Scientist: The surface this binder covers is a sheet of strands, with a neighbouring helix and loops, on the endoribonuclease YbeY from a Planctomycetales bacterium.

The target is: MDIEVNNRQQLLAVDESQICAQIRQLLAEEGVRRGEVSVAIIDDAEIHELNRIHLQHDYPTDVLSFVLERDGDFLIGEVIVSAEMALSRCCEYDWSAECELALYWIHGVLHLVGYRDKLEADVIVMRQREQHYLQRFGRDASRNAASLDRNLDRA

The starting design, a 93-residue helical minibinder, is: RRREIEEAMEEIERAFREIARSNPDVVRASPETVEIYRRAIDILRRHLEIPEERERLAEALLESMASGGMSFILYYLLFRIVRALFRRLLRRQ

The predicted pose of the binder on its target:
Amino acid sequence: MDIEVNNRQQLLAVDESQICAQIRQLLAEEGVRRGEVSVAIIDDAEIHELNRIHLQHDYPTDVLSFVLERDGDFLIGEVIVSAEMALSRCCEYDWSAECELALYWIHGVLHLVGYRDKLEADVIVMRQREQHYLQRFGRDASRNAASLDRNLDRA
Amino acid sequence: RRREIEEAMEEIERAFREIARSNPDVVRASPETVEIYRRAIDILRRHLEIPEERERLAEALLESMASGGMSFILYYLLFRIVRALFRRLLRRQ
């Protein structure tokens, strides 16, 4: 299982090797054992460009995820998150920007694995898995950050 | 033919290595590199049923690359899509 974290921004300090290790733990727990997962950490301008090209949305977003191949325990995927969005939104939820960013890549990687969040029942499961990994990784989730009213990855 | 597929994949990987060597923020692909990706996608279409959503994303990224500079992350995504499809095709052969 090859995992790469590609930090291309300077607004928020990140520990790339720690994030790699945490993604490896998440993927192993979810039964994904083979493939390649890449997480890119960028700013609002770059994620806005991709959002415009892919979804024709002329605004930045917090997280995008792309499943390139999936077959059993084999996964090739890409998650792209905005550290700038994490910096601007963390105050809304009373936690650090690092915790907000972790929610973004946890959410994105859970999408790669196959968790959904379009139906209300799916959202409940997604939020439970997000909370599980936030706690597993020592990131105290505020009650506001764990709210079901929170919308990530607006399609 | 398998040799055509292997040569196309090799061209894609070589182009990526050359661009990635400097770890750029913006990729300004040469007309030659754009043609390498166009030929690669044409080969993939002839031999593989490409998932529709993935094909549309690859075409949009290629069009962006052909229009001028693109961020390295977008170029990397295009490269990963094309490489994954070639590896899938070689597994079938």

Colleague: Every structure and binding effect here is inferred by computation, not observed. Each trial is compared with the template, the best design so far.

Scientist: Trial 1 makes the replacements E53N, F72Q, R80T and R91Y. The binder's Glu53 has no steady contact, Phe72 rests on the target's Arg8, and Arg91 pairs with its Glu69. Arg80 forms salt bridges with the target's Glu36 and Glu78, hydrogen-bonds to the backbone of Glu36 and Gly77, and lies against Leu68. Which way, if any, does binding move?

Colleague: Sharply downward, in the prediction. No reliable bound arrangement emerges. Removing two arginines from an acidic surface is a plausible cause, though the replacements can't be separated.

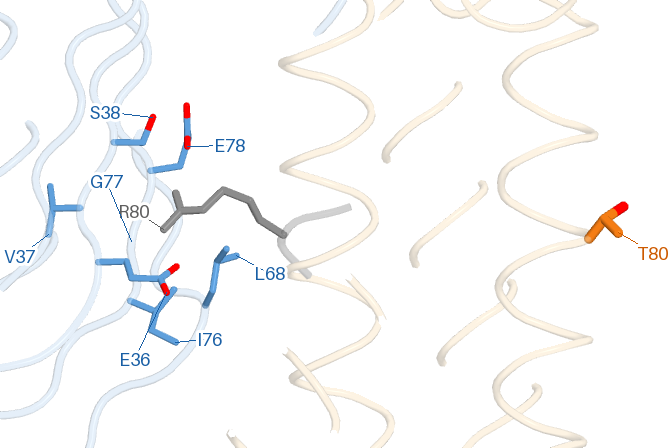
R80T, laid onto the earlier design's pose, near the target's Glu36, Gly77 and Glu78, with the old side chain gray, the new one orange and target residues blue. Each close-up shows one of several predicted models, with close polar atoms joined by dashes; only those that persist from model to model count as bonds in the text.

Scientist: Trial 2 is L74F, I81L and A84R. Leu74 packs against the target's Glu49 and Leu50, Ile81 against its Leu68, and Ala84 grazes its Glu69 and Ile76. Would binding get stronger?

Colleague: No, it is predicted to weaken greatly. Phe74 adds the target's Ile53 and Arg84 reaches its Glu69 and Ile76, but Leu81 and Arg80 both ease away from its Leu68. That loosened hydrophobic contact may outweigh the gains.

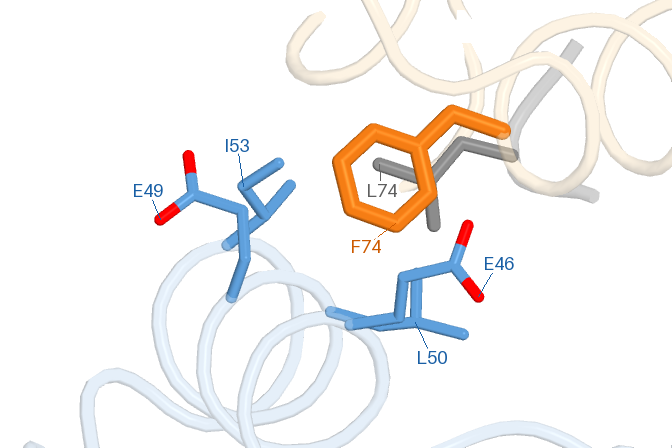
L74F beside the target's Glu49, Leu50 and Ile53.

Scientist: Trial 3 is E53S and R83Q. Glu53 has no lasting partner, while Arg83 forms a salt bridge with the target's Glu36. Explain what they do to binding.

Colleague: They severely impair predicted binding, leaving the binder's placement uncertain. Glutamine lacks the charge to pair with the target's Glu36, which may be why, though the serine could also matter.

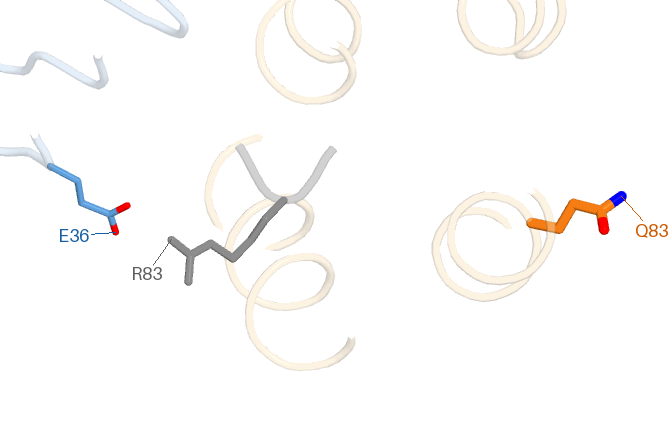
R83Q, laid onto the earlier design's pose, near the target's Glu36.

Scientist: Trial 4 is D25N and Y76R. Asp25 pairs with the target's Arg8, and Tyr76 hydrogen-bonds to its Glu4. I only have budget for improvements. Does this qualify?

Colleague: It qualifies; computed binding goes up, and both replacements enter the template. Asn25 only brushes the target's Arg8, but Arg76 forms salt bridges with its Glu4 and Glu78 and a hydrogen bond with its Ser38. A positive charge between two carboxylates probably more than repays the lost pair.

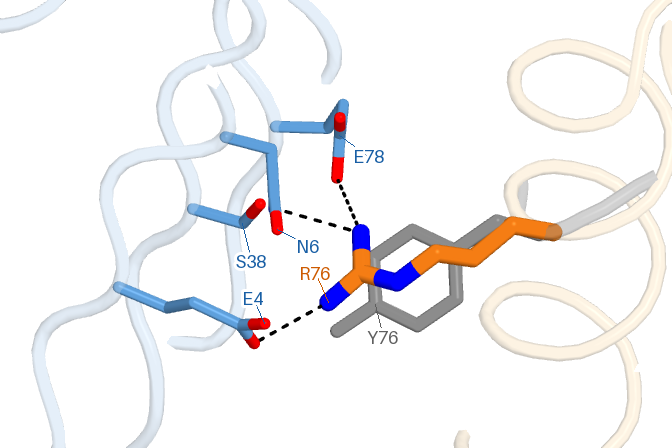
Y76R among the target's Glu4, Ser38 and Glu78.

Scientist: Trial 5 is I81A and R91M. Ile81 sits on the target's Leu68, and Arg91 pairs with its Glu69. Is this variant stronger or weaker than the template?

Colleague: Much weaker, by prediction. Ala81 hardly reaches the target's Leu68, and Met91 finds no stable partner. Losing either the hydrophobic cover or the charge pair could be responsible.

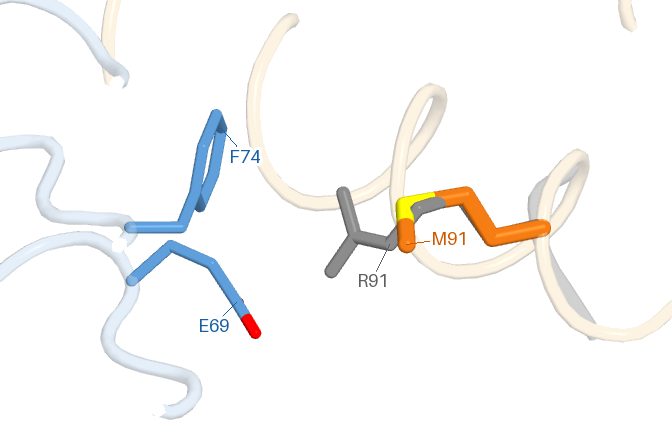
R91M near the target's Glu69 and Phe74.

Scientist: Trial 6 is R54A and F72L. Arg54 packs against the target's Leu68, hydrogen-bonds to its backbone and pairs with its Glu69. Phe72 now only skims the target's Arg8. In what direction does binding go?

Colleague: Far downward, as modelled. Ala54 and Leu72 make only glancing contact with the target's Leu68 and Arg8 respectively. The binder's Arg76 also loses the target's Ser38 and Glu78. Alanine may be too small to support this part of the interface.

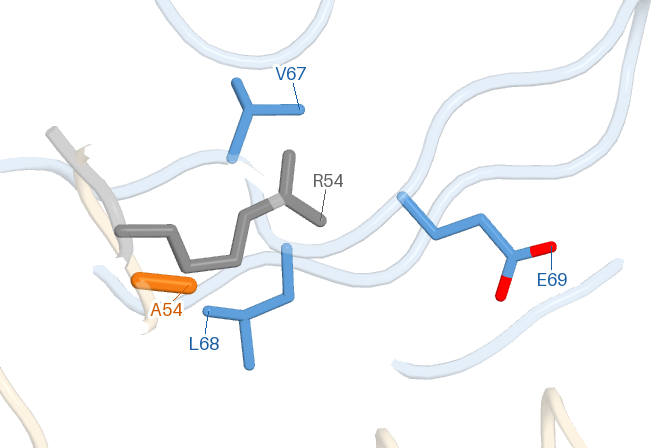
R54A beside the target's Val67, Leu68 and Glu69.

Scientist: Trial 7 is L61Y and F72M. Leu61 lightly touches the target's Leu50 and Ile53, and Phe72 its Arg8. With these, would binding strengthen?

Colleague: No, a large drop is expected. Tyr61 hydrogen-bonds to the target's His54 and Met72 packs on its Arg8, but the binder's Arg54 and Leu57 lose the target's Leu68 and Phe66. The tyrosine may nudge their shared helix out of place.

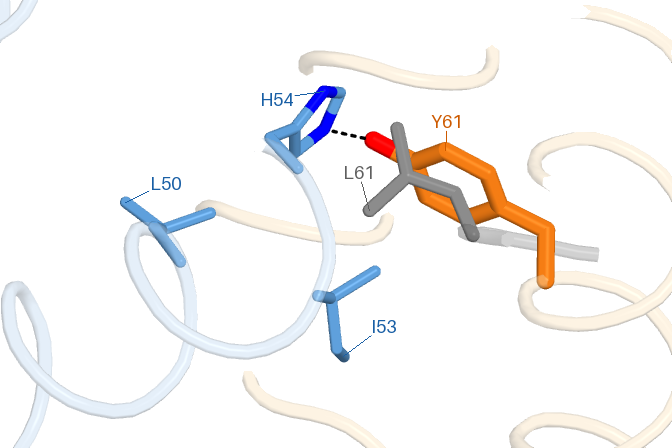
L61Y near the target's Leu50, Ile53 and His54.

Scientist: Trial 8 is L57H and L77W. Leu57 lies against the target's His54 and Phe66, and Leu77 against its Leu50, Phe66 and Glu78. What do these do to binding?

Colleague: They badly impair it in the prediction. His57 hydrogen-bonds to the target's His54 but leaves its Phe66, while Trp77 trades its Glu78 for His54. The binder's Arg80 loses contacts too, suggesting that this spot fits leucines better.

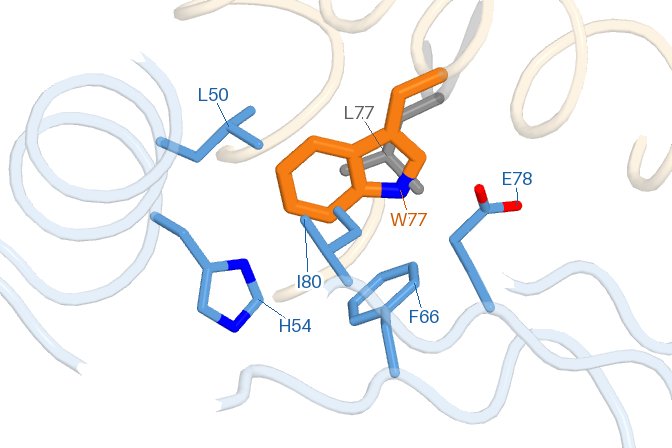
L77W among the target's Leu50, His54, Phe66 and Glu78.

Scientist: Trial 9 is N25A, L61Q, L74I and A84I. Asn25 grazes the target's Arg8, and Leu61 its Leu50 and Ile53. Leu74 packs against its Glu49 and Leu50, and Ala84 against its Leu68. Is this one worth my budget?

Colleague: It isn't; predicted binding falls steeply. Ile84 adds the target's Glu69 and Ile76, but Ile74 keeps only its Leu50, Ala25 stays peripheral and Gln61 disengages. The binder's Arg54 and Leu57 again lose the target's Leu68 and Phe66, a likely cost.

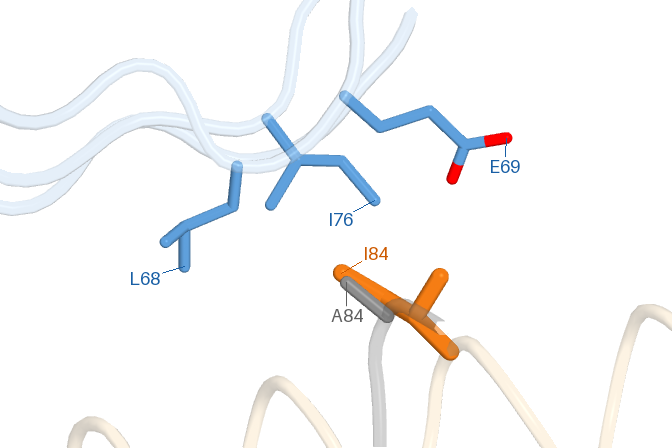
A84I against the target's Leu68, Glu69 and Ile76.

Scientist: Trial 10 is L57Y, R80L, I81F and R88K. Leu57 touches the target's His54 and Phe66, Arg80 holds its Glu36, Gly77, Glu78 and Leu68, Ile81 touches its Leu68, and Arg88 pairs with its Glu69. Stronger or weaker?

Colleague: Far weaker, as computed. Tyr57 keeps only the target's His54, Leu80 keeps only its Leu68, Phe81 scarcely touches that leucine, and Lys88 has no steady partner. Losing Arg80's polar network probably contributes.

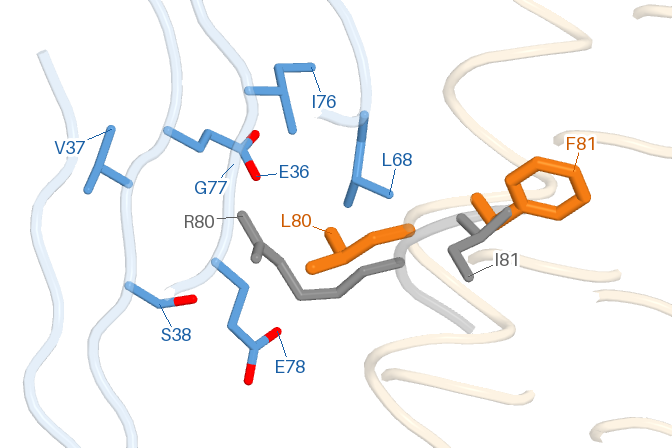
R80L and I81F near the target's Glu36, Leu68 and Glu78.

Scientist: Trial 11 is F72Y, I73T and R88K. Phe72 skims the target's Arg8, Ile73 packs against its Arg8, Ala40 and Glu46, and Arg88 pairs with its Glu69. Which way does binding move?

Colleague: Upward, in the prediction, and all three join the template. Tyr72 settles onto the target's Arg8, Thr73 packs against its Ile42 and hydrogen-bonds to its Glu46, and Lys88 rests on its Glu69. Threonine's methyl and hydroxyl may suit this mixed patch, though no replacement is isolated.

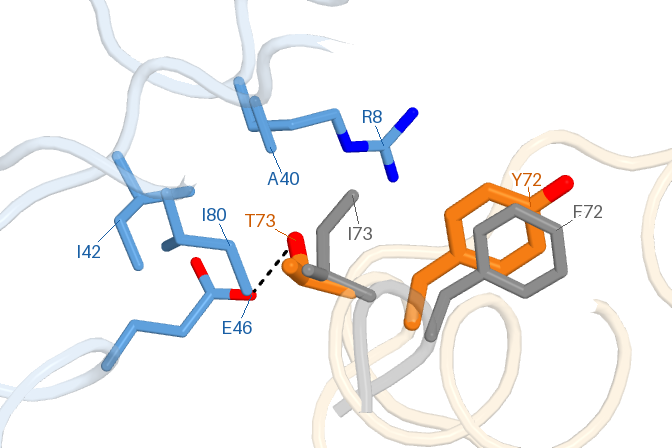
I73T and F72Y near the target's Arg8, Ile42 and Glu46.

Scientist: Trial 12 is L48P, R54L, L74A and R92L. Leu48 and Arg92 have no steady contacts. Arg54 packs against the target's Leu68 and hydrogen-bonds to the backbone there and at Val67. Leu74 touches the target's Glu49 and Leu50. Would binding get stronger?

Colleague: Yes, it is predicted to, and all four are carried forward. Leu54 still covers the target's Leu68 and Ala74 its Leu50, while Pro48 and Leu92 remain out of contact. The binder's Leu61 and Thr73 gain the target's Ile53 and Ile80, perhaps because alanine allows a closer approach. Since Ala54 was in a weaker variant, position 54 may need nonpolar bulk more than charge.

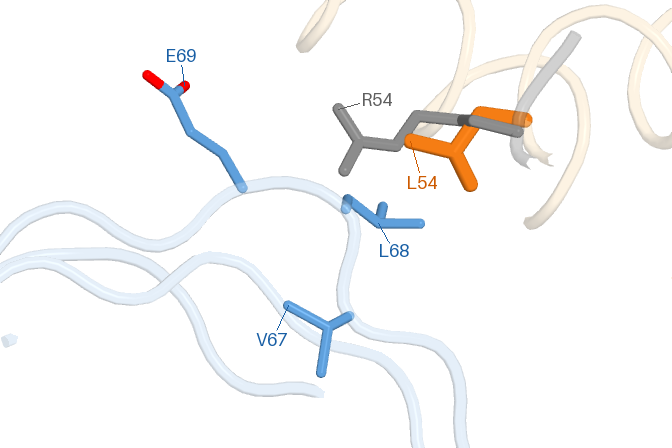
R54L beside the target's Val67, Leu68 and Glu69.

Scientist: Trial 13 is L57V, Y72T, L77F and I81T. Leu57 touches the target's His54 and Phe66, Tyr72 its Arg8, Leu77 its Phe66 and Glu78, and Ile81 its Leu68. Explain their effect.

Colleague: They strongly impair modelled binding. Val57 no longer reaches the target's Phe66, while the other three keep their partners. The binder's Thr73, Ala74 and Arg80 each shed a packing contact, so the helix may sit less snugly.

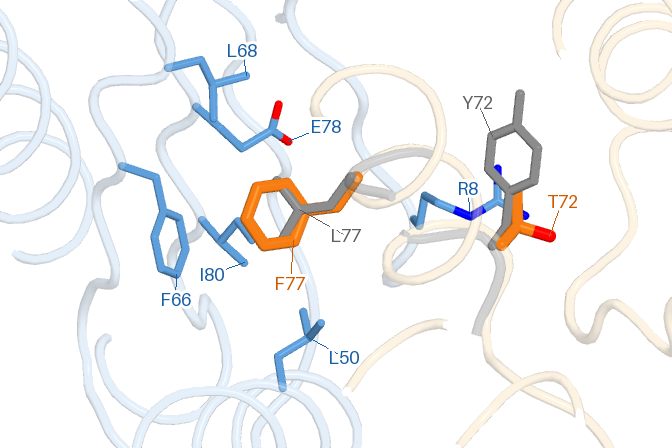
L77F and Y72T near the target's Arg8, Phe66 and Glu78.

Scientist: Trial 14 is Y72K, L77M and I81Q. Tyr72 rests on the target's Arg8, Leu77 on its Phe66 and Glu78, and Ile81 on its Leu68. Does it qualify as an improvement?

Colleague: It doesn't; expected binding goes far down. Met77 keeps only the target's Phe66. Lys72 puts a positive charge against the target's Arg8, which loses its hydrogen bond to the binder's Asn23, and Gln81 puts a polar group on the target's Leu68. Both look like chemical mismatches.

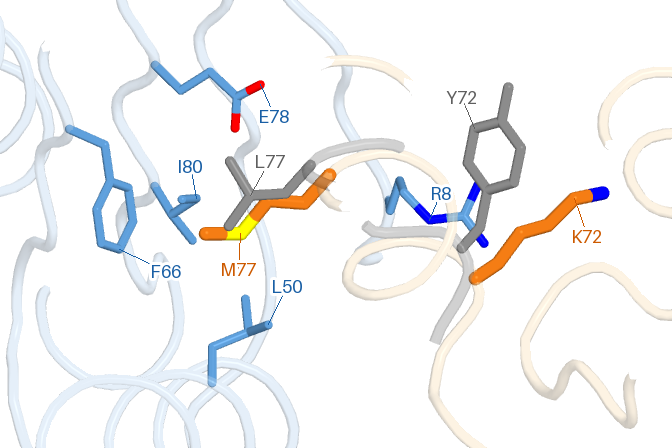
L77M and Y72K near the target's Arg8, Phe66 and Glu78.

Scientist: Trial 15 is E53P, L61Y, A74N and R80M. Glu53 has no steady contact, Leu61 touches the target's Ile53, Ala74 its Leu50, and Arg80 its Glu36, Gly77, Glu78 and Leu68. Stronger or weaker than the template?

Colleague: Much weaker, by prediction. Tyr61 adds the target's Leu50 and Asn74 hydrogen-bonds to its Glu49, but Met80 merely packs against its Leu68 and Glu78. The lost polar bonds probably hurt, and Pro53, still without a partner, may distort its helix.

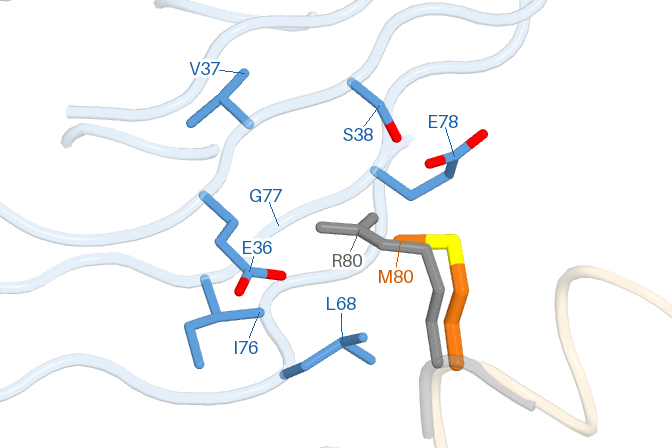
R80M near the target's Glu36, Leu68 and Glu78.

Scientist: Trial 16 is A60L and R80Y. Ala60 brushes the target's Ile53, and Arg80 has that same network around the target's Glu36 and Glu78. In what direction does binding shift?

Colleague: Downward in the prediction, though less steeply than in the other losses. Leu60 still only brushes the target's Ile53. Tyr80 hydrogen-bonds to its Glu4 and packs against its Glu78, which also loses its salt bridge with the binder's Arg76. A hydroxyl seems only a partial substitute for the charge.

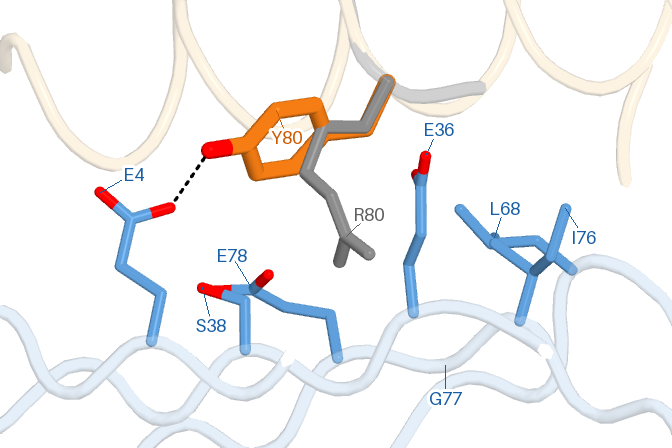
R80Y among the target's Glu4, Glu36 and Glu78.

Scientist: Which design is best overall?

Colleague: The template from trial 12, carrying D25N, L48P, R54L, F72Y, I73T, L74A, Y76R, R88K and R92L. Its interface is modelled with confidence, and its predicted binding far exceeds the starting design's.

Its sequence is: RRREIEEAMEEIERAFREIARSNPNVVRASPETVEIYRRAIDILRRHPEIPEELERLAEALLESMASGGMSYTAYRLLFRIVRALFRKLLRLQ

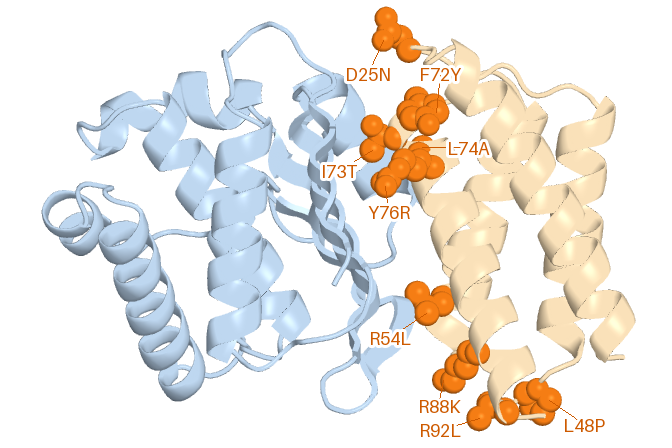
The whole final complex, with the target pale blue, the binder pale orange and side chains that differ from the start as orange spheres.

Scientist: So what does this target want from a binder?

Colleague: The predictions favor positive charge along the binder's fourth helix: Arg76 and Arg80 for the target's Glu4, Glu36 and Glu78, Arg83 and Arg87 for its Glu36, and Arg91 for its Glu69. They favor medium aliphatic side chains nearby, with Leu54 and Ile81 on the target's Leu68, Leu57 and Leu77 on its Phe66, and Leu61 on its Ile53. Tyr72 suits the target's Arg8, while the compact Thr73 and Ala74 suit its Ile42 and Leu50.

Replacements always came in groups, so each preference is an inference. Still, the predictions argue against neutralizing the binder's Arg80, Arg83 or Arg91, reshaping its Leu57, Leu77 or Ile81, or adding bulk at positions 61 and 84 at the expense of existing contacts.